A glutamate juts from a helix at the edge of a patch of leucines and valines on S-adenosylmethionine decarboxylase proenzyme from an Actinomycetes bacterium. That patch and its charged rim are the site for a 79-residue minibinder. All structures and binding outcomes here are computational estimates, and none has been measured.

Target: MSPLAMPRLGRHVVADVDSCTHELLDDAAGLELLLREAARVAGATLLSAHHHRFEPFGASAMCVLSESHISIHTWPELGAATLDAYTCGDHADPRRAIDHVLRVLEPGGVRLVELARGGDSLESRPIPWPSSARA

Starting binder: GMSREEAREEVKEIVKSGLIKIVKKEDGTTEAKSDKYTLKLFPVDDDDSPDSRYIVKLTGKGVAVFLLFKRKDLSPVLN

The two are predicted to dock like this:
């Protein structure tokens, strides 16, 4: 323990999405592939990647990184998924990983929050998605 | 349904077809359509090298999968 306070340990971006295509959320191997590429986009170092397909629907996929992880869990029957990317250190950018996944999934609805991990309190900041656009 | 290997072959056939519609979108994605399927191509890398990678989303006729391709294997659609 440091002498005075817990240092900040990392950035954690979490997203809840809805209105996704059922078949895309049930493609467990494809979701793992998507996360592997998101890790590269984030500048992270991939150690291993995994997926699991649930019956009758649903998938989980996860990448273990030197910097921590990226994961997705899906409910195809609801068109819904939860994603998170956590990286420690300063050179990997978990926001880029999540942005990449969201761009490819094209969800109809997104709620996005960044958490500052470590320190003396758990701090969060909502992130807009997409940026406000005027036609 | 369609296996991942079958989906990869379908993408290769669509890319080789001279009868597909190609549209480049303002967000940098490319869309290619056949009578049965739509491909959306999402660049992953920052460069245009032959080995740069794309996520290919194949949809249509009850199929929706993500595949990984190199630019060189998508040339007709991207060039």
């Amino acid at each position: 323990m440091s002498p005075l306070a817990m240092p900040r340990l990392g950035r954690h971006v979490v997203a809840d999405v809805d209105s996704c295509t059922h078949e895309l959320l049930d493609d467990a191997a494809g979701l793992e592939l998507l996360l592997r590429e998101a890790a590269r986009v984030a500048g992270a170092t991939l150690l291993s990647a995994h997926h699991h397909r649930f019956e009758p629907f649903g998938a989980s996929a996860m990448c273990v990184l030197s910097e921590s992880h990226i994961s997705i869990h899906t409910w195809p029957e609801l068109g819904a998924a939860t994603l998170d990317a956590y990286t420690c250190g300063d050179h990997a950018d978990p926001r880029r990983a999540i942005d990449h996944v969201l761009r490819v999934l094209e969800p109809g609805g997104v709620r996005l929050v960044e958490l500052a991990r470590g320190g003396d309190s758990l701090e969060s900041r909502p992130i807009p998605w997409p940026s406000s656009a005027r036609a | 349904g369609m296996s991942r290997e079958e989906a990869r072959e379908e993408v290769k056939e669509i890319v080789k077809s001279g009868l597909i519609k190609i549209v480049k979108k303002e967000d940098g994605t490319t869309e290619a359509k056949s009578d049965k399927y739509t491909l959306k191509l999402f660049p992953v890398d920052d460069d245009d090298s032959p080995d740069s990678r794309y996520i290919v989303k194949l949809t249509g006729k009850g199929v929706a999968v993500f595949l990984l391709f190199k630019r060189k294997d998508l040339s007709p659609v991207l060039n």

The glutamate is the target's E37. The binder lays strands 3 to 5 across the site, while R4 on its first helix pairs with target D27. Residues belong to the binder unless marked as the target's, and the starting design is the first running best.

The first design, F42N/V44T, changes a phenylalanine resting on target R103 and V104 and a loop valine against target E37. Predicted affinity falls. No reliable binding pose emerges, so new contacts cannot be read. Both replacements put polar groups where nonpolar surface did the packing, and either could be responsible.

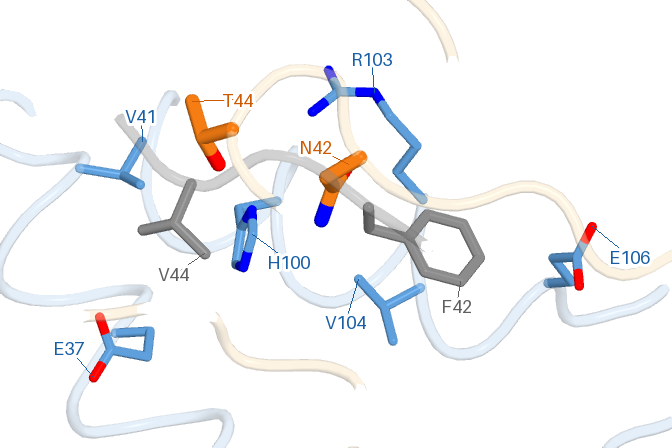
F42N/V44T overlaid on the earlier pose near target E37, R103 and V104, with old side chains gray, new ones orange and target residues blue. Throughout, dashed lines are the polar contacts of just the one model drawn; only those that persist from model to model count as bonds in the text.

In K40Y/P43T/G62Y, the lysine being replaced forms a salt bridge with target E106, while P43 and G62 only graze target H100 and E23, respectively. The combination is predicted to be deleterious, and its placement is uncertain. Losing the charge pair may matter, but so may replacing proline and glycine, which often set backbone shape.

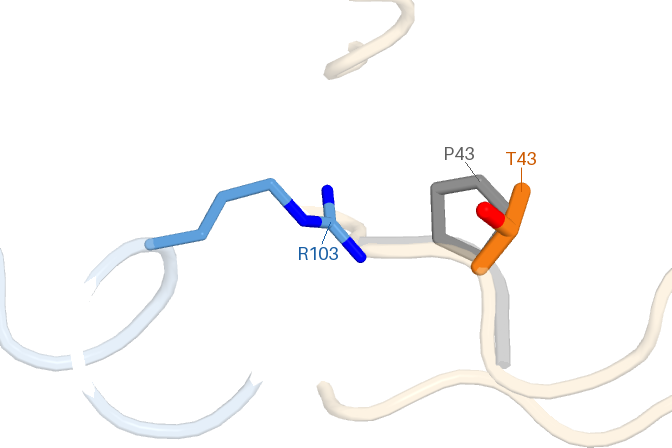
P43T with target R103.

K57F replaces a strand 4 lysine that lies against target L24, hydrogen-bonds to the backbone of target V104 and pairs with target E106. Predicted affinity drops, with no dependable pose. A phenyl ring could stand in for the lysine's hydrocarbon stem, but it offers nothing like the charged tip.

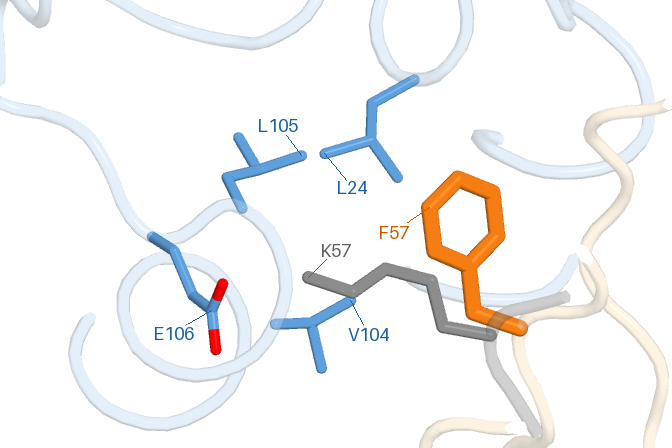
K57F with target L24, V104, L105 and E106.

On strand 5, L68 sits against target L33 and E37. Replacing it, in L68M, is predicted to be deleterious, and the model cannot place the binder with confidence. Methionine is also hydrophobic, so perhaps the branched, less flexible shape of leucine is what suits this spot.

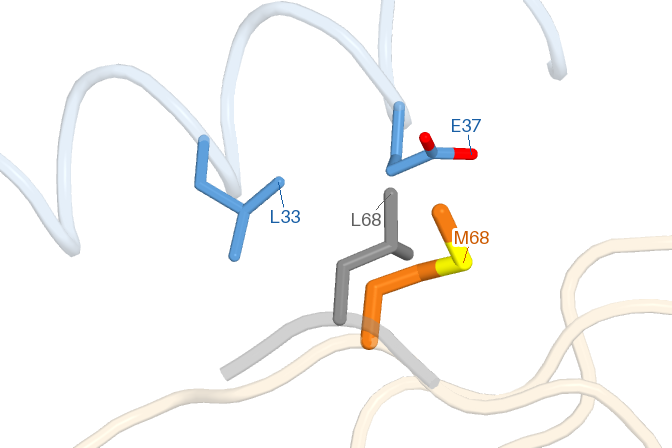
L68M with target L33 and E37.

F66L alters the strand 5 residue that covers target L24, G30, V104 and L105 and makes a backbone hydrogen bond to target D27. Predicted affinity rises sharply, and this becomes the running best. Leucine keeps the hydrogen bond and most of the packing, trading target L105 for target L34. Nearby, I55 now reaches target V104, although D45 loses its salt bridge to target R40. The smaller side chain probably lets the sheet settle more snugly onto the patch.

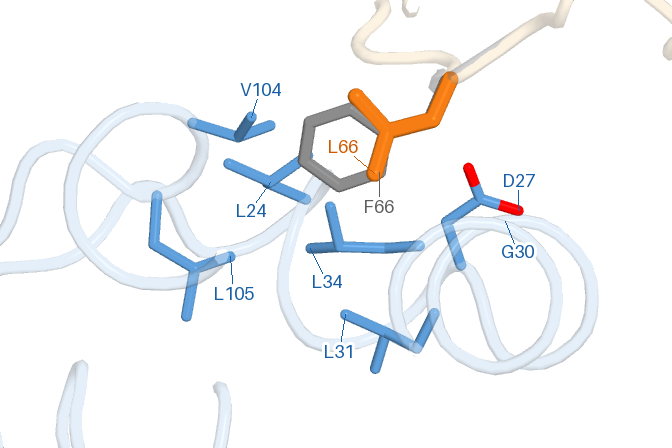
F66L among target L24, D27, G30, L34, V104 and L105.

With L66 carried forward, V44Y enlarges the loop valine that touches target E37. The predicted effect is strongly deleterious. Tyrosine still meets that glutamate and adds a backbone hydrogen bond to target R40, but binder D27 loses its backbone hydrogen bond to target R103, and K40 no longer packs against target E106. Accommodating the ring may shift the binder at the expense of contacts elsewhere.

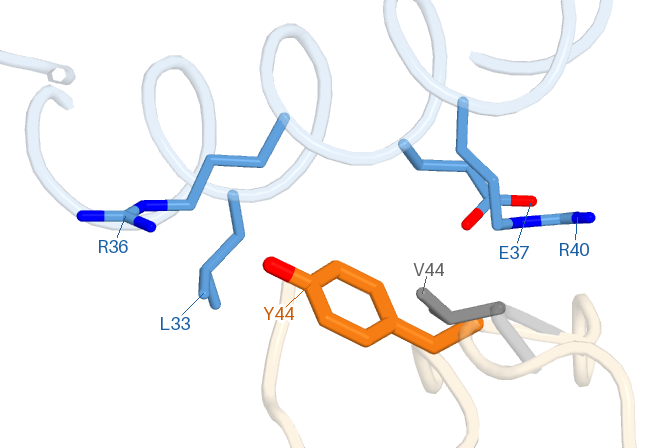
V44Y near target E37 and R40, with the old binder overlaid on the new pose.

E26R/L66E/L68F combines a loop position lacking steady target contact with both strand 5 leucines, L66 in the hydrophobic patch and L68 on target L33 and E37. Predicted affinity falls steeply, and no trustworthy pose remains. Burying a carboxylate among the target's leucines is the likeliest cost, though the design does not separate the replacements.

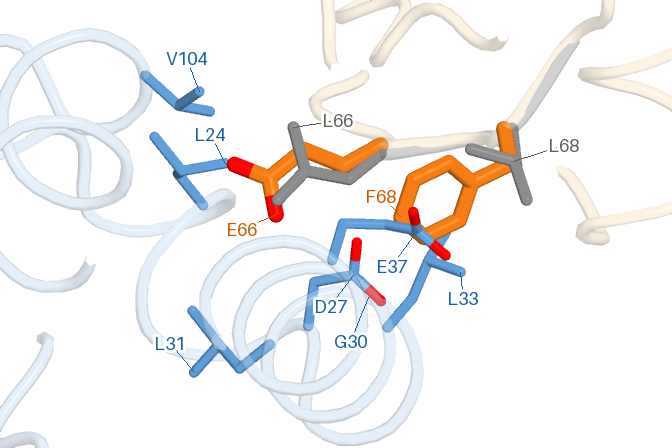
L66E/L68F overlaid on the earlier pose, with target L24, G30, L33, E37 and V104.

I55K puts lysine in place of a strand 4 isoleucine that contacts target L33, E37 and V104. This is predicted to be highly deleterious, leaving the binding mode unresolved. Although the target's glutamate is close, the position also faces nonpolar side chains, where a charge would probably lose water without adequate compensation.

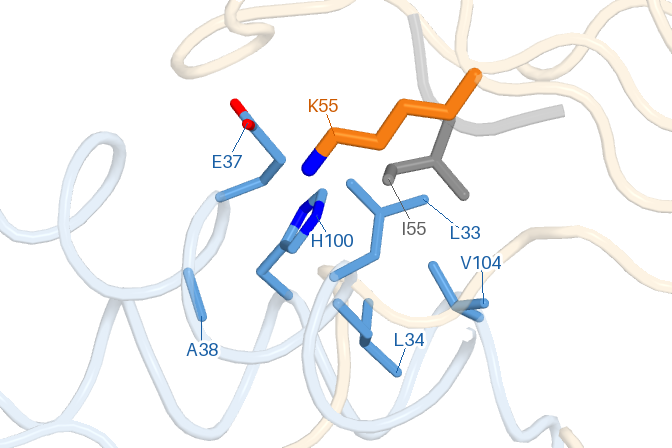
I55K overlaid on the earlier pose, with target L33, L34, E37 and V104.

L66P replaces the leucine that packs against target L24, G30, L34 and V104 and bonds through its backbone to target D27. A large fall in predicted affinity follows, without a credible pose. Proline has less reach and no amide hydrogen, and it tends to distort strands, so both packing and sheet geometry may suffer.

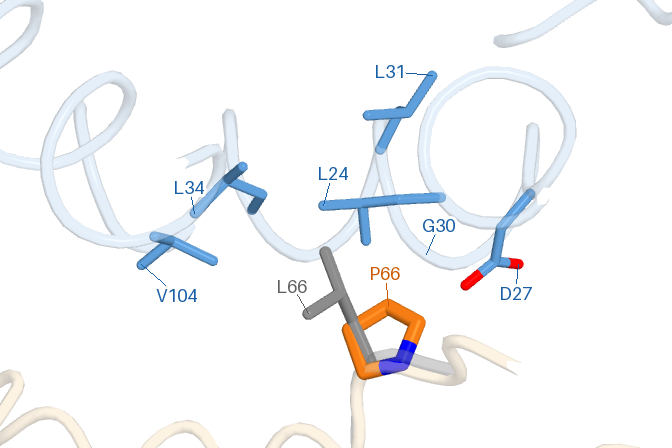
L66P overlaid on the earlier pose, with target L24, D27, G30, L34 and V104.

Of the residues changed in E26P/I55V/T59K, only I55 has steady partners, target L33, E37 and V104. Predicted affinity rises, and all three replacements enter the running best. V55 retains target E37 and V104, K59 hydrogen-bonds to target T21, and P26 makes no lasting contact. V44 extends its packing to target R40 and V41, and D46 pairs with target R96, while the backbone hydrogen bonds from binder D27 and L66 disappear. Broader contact around the rim may explain the gain, but no single replacement can be credited.

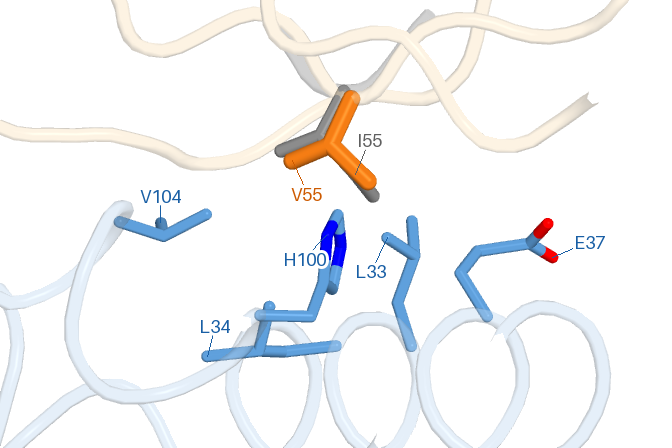
I55V with target L33, E37 and V104.

K57F is tried on this new background, where the lysine still engages target L24, V104 and E106. Predicted affinity falls a long way. The ring keeps only the packing on target L24. V55 shifts from target V104 to target L33, V44 leaves target V41, and K59 releases target T21, although L66 regains its backbone hydrogen bond. The lysine's polar contacts seem to help hold the sheet in position.

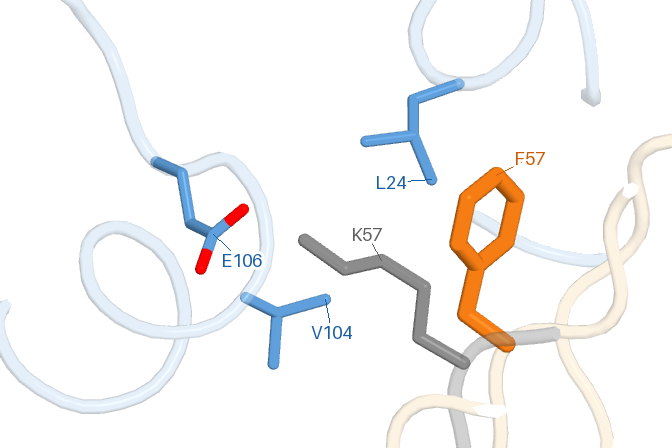
K57F with target L24, V104 and E106.

V55I/L66N restores isoleucine where valine touches target E37 and V104, and replaces the leucine lying on target L24, G30, L34 and V104. The pair is predicted to be strongly deleterious, and no convincing complex is found. Since earlier running bests carried I55, suspicion falls mainly on the asparagine, whose amide is poorly suited to a nonpolar patch.

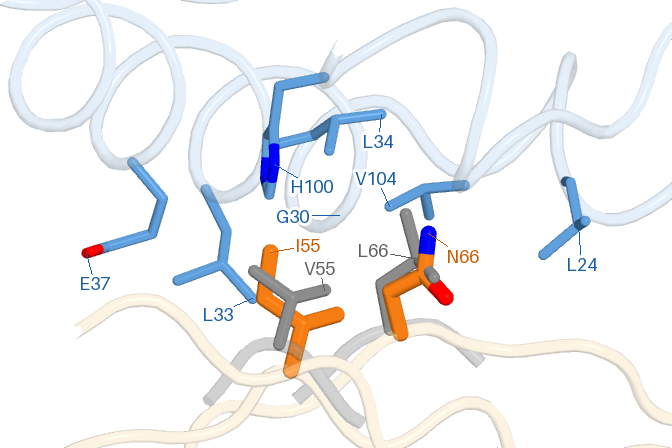
V55I/L66N with target L24, G30, L34, E37 and V104.

V44Y/R53A/L67N changes the valine on target E37, R40 and V41, an arginine that pairs with target E37 and lies along target R40, and a leucine that just brushes target L33. Predicted affinity drops sharply, and the pose is undetermined. Tyrosine at 44 was already unfavorable alone in an earlier background, and removing the salt bridge may add to that cost.

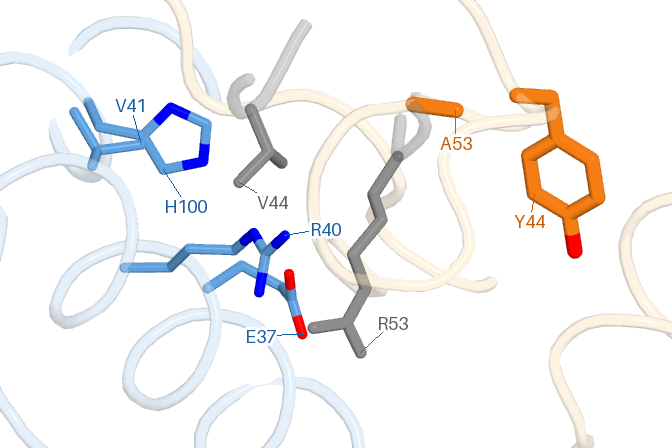
V44Y/R53A overlaid on the earlier pose, with target E37, R40 and V41.

R4W/V55N replaces the arginine paired with target D27 and the valine against target E37 and V104. Together they are predicted to be deleterious. W4 packs on target L33, while N55 keeps target E37 and hydrogen-bonds to target H100. L66 recovers its backbone hydrogen bond, but neither it nor N55 packs on target V104. The new contacts apparently fail to repay the lost salt bridge and hydrophobic cover.

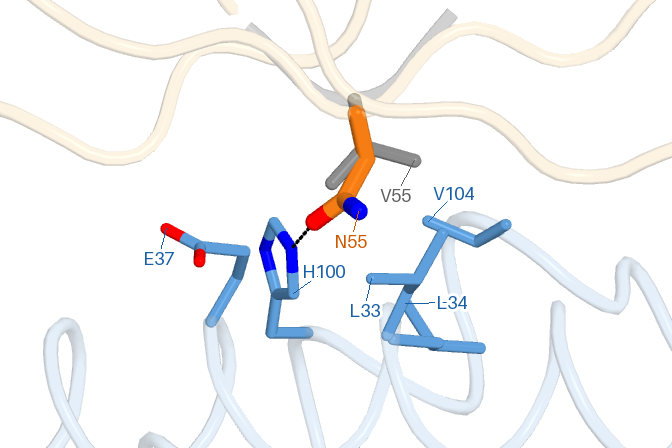
V55N with target E37, H100 and V104.

E10K/V11A changes neighbors in helix 1, neither in steady contact with the target. The design is predicted to be beneficial and takes over as the running best. The new residues also stay off the interface, while L66 loses its packing on target G30 and L68 its packing on target L33. The contacts do not explain this gain; an effect on the binder's own fold or charge is possible.

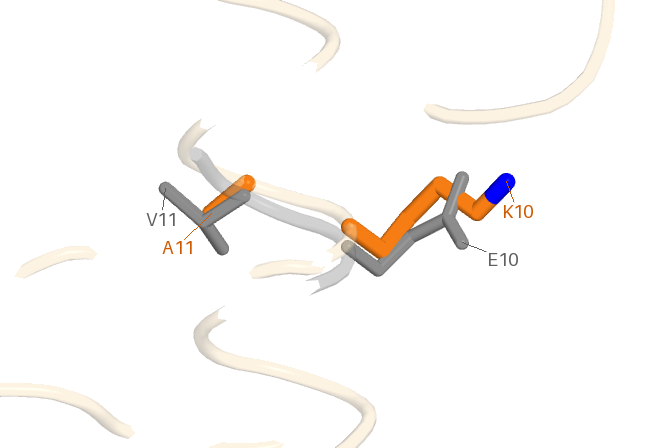
E10K/V11A, with no target residue close enough to draw.

G62A/L68F replaces the loop glycine that skims target E23 and the leucine now resting on target E37. Predicted affinity falls substantially, and the binder cannot be placed reliably. The ring may be too bulky beside the target helix, or alanine may strain a loop that needs glycine's freedom.

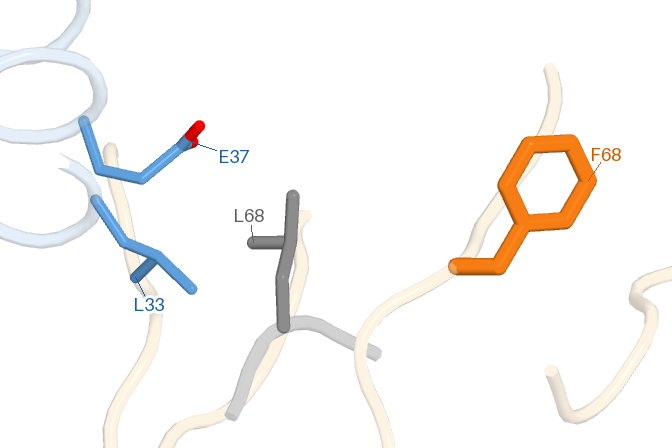
L68F overlaid on the earlier pose, with target L33 and E37.

R53N alone changes the arginine that pairs with target E37 and packs against target R40 despite their like charges. It is predicted to be markedly deleterious. Asparagine hydrogen-bonds to the glutamate, but neither it nor V44 packs on target R40. R4 also exchanges its salt bridge for other contacts, and K40 stops packing on target E106. Arginine's reach and charge appear to be worth more than relief from the nearby repulsion.

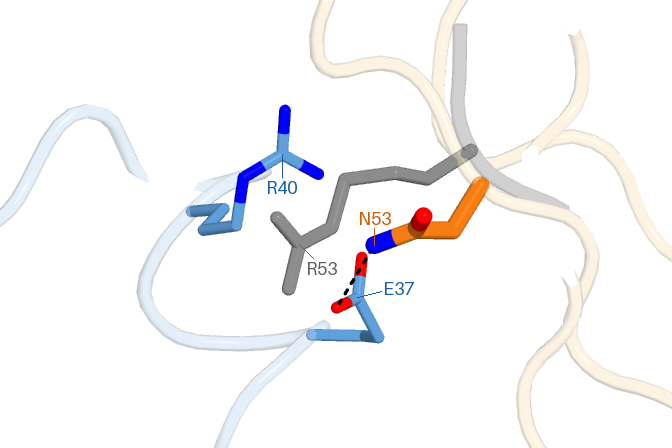
R53N with target E37 and R40.

K57A trims away the side chain that engages target L24, the backbone of target V104 and target E106. Predicted affinity falls. Alanine makes no steady contact, though K59 picks up a salt bridge to target E106, V55 reaches target L34 and A64 packs on target E23. A charge supplied from elsewhere seems not to replace the combined packing and hydrogen bonding of K57.

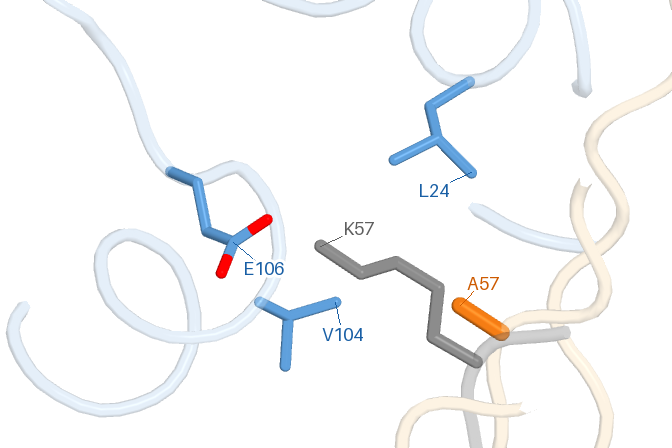
K57A with target L24, V104 and E106.

The best design overall carries E10K/V11A/E26P/I55V/T59K/F66L. Its predicted affinity is far above that of the starting binder, and its interface is modelled with confidence.

Final binder: GMSREEAREKAKEIVKSGLIKIVKKPDGTTEAKSDKYTLKLFPVDDDDSPDSRYVVKLKGKGVAVLLLFKRKDLSPVLN

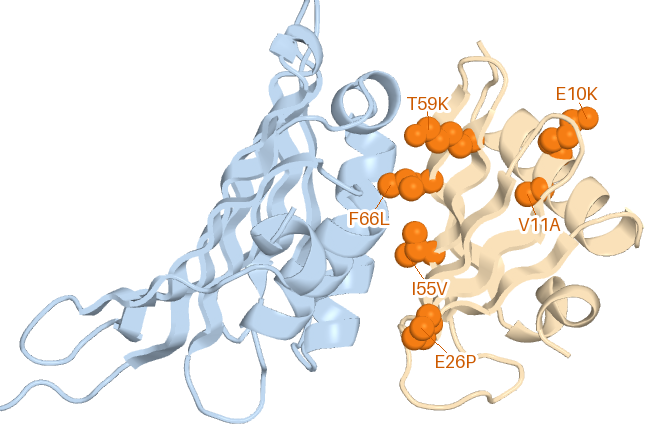
The whole final complex, with the target pale blue, the binder pale orange and side chains that differ from the start as orange spheres.

For this target, the predictions favor modestly sized aliphatic side chains over the hydrophobic patch. Position 66 does best with leucine, covering target L24, L34 and V104, and position 55 takes valine or isoleucine. Around target E37, they favor leucine at 68 and valine at 44. F42 covers target R103 and V104, though it was never changed alone.

At the rim, the predictions favor long, positively charged side chains: R53 for target E37, and K57 for target E106 and the backbone of target V104. Supporting contacts, not tested individually, run from R4, K40, D45, D46 and K59 to target D27, E106, R40, R96 and T21, respectively.

The changes they disfavor are polar or charged residues at 55 and 66, proline at 66, methionine at 68, tyrosine at 44 and probably phenylalanine at 68, and removal of the charge at 53 or 57. Several designs gain a hydrogen bond while predicted affinity falls, so an added bond is a poor reason to give up close packing or an established salt bridge.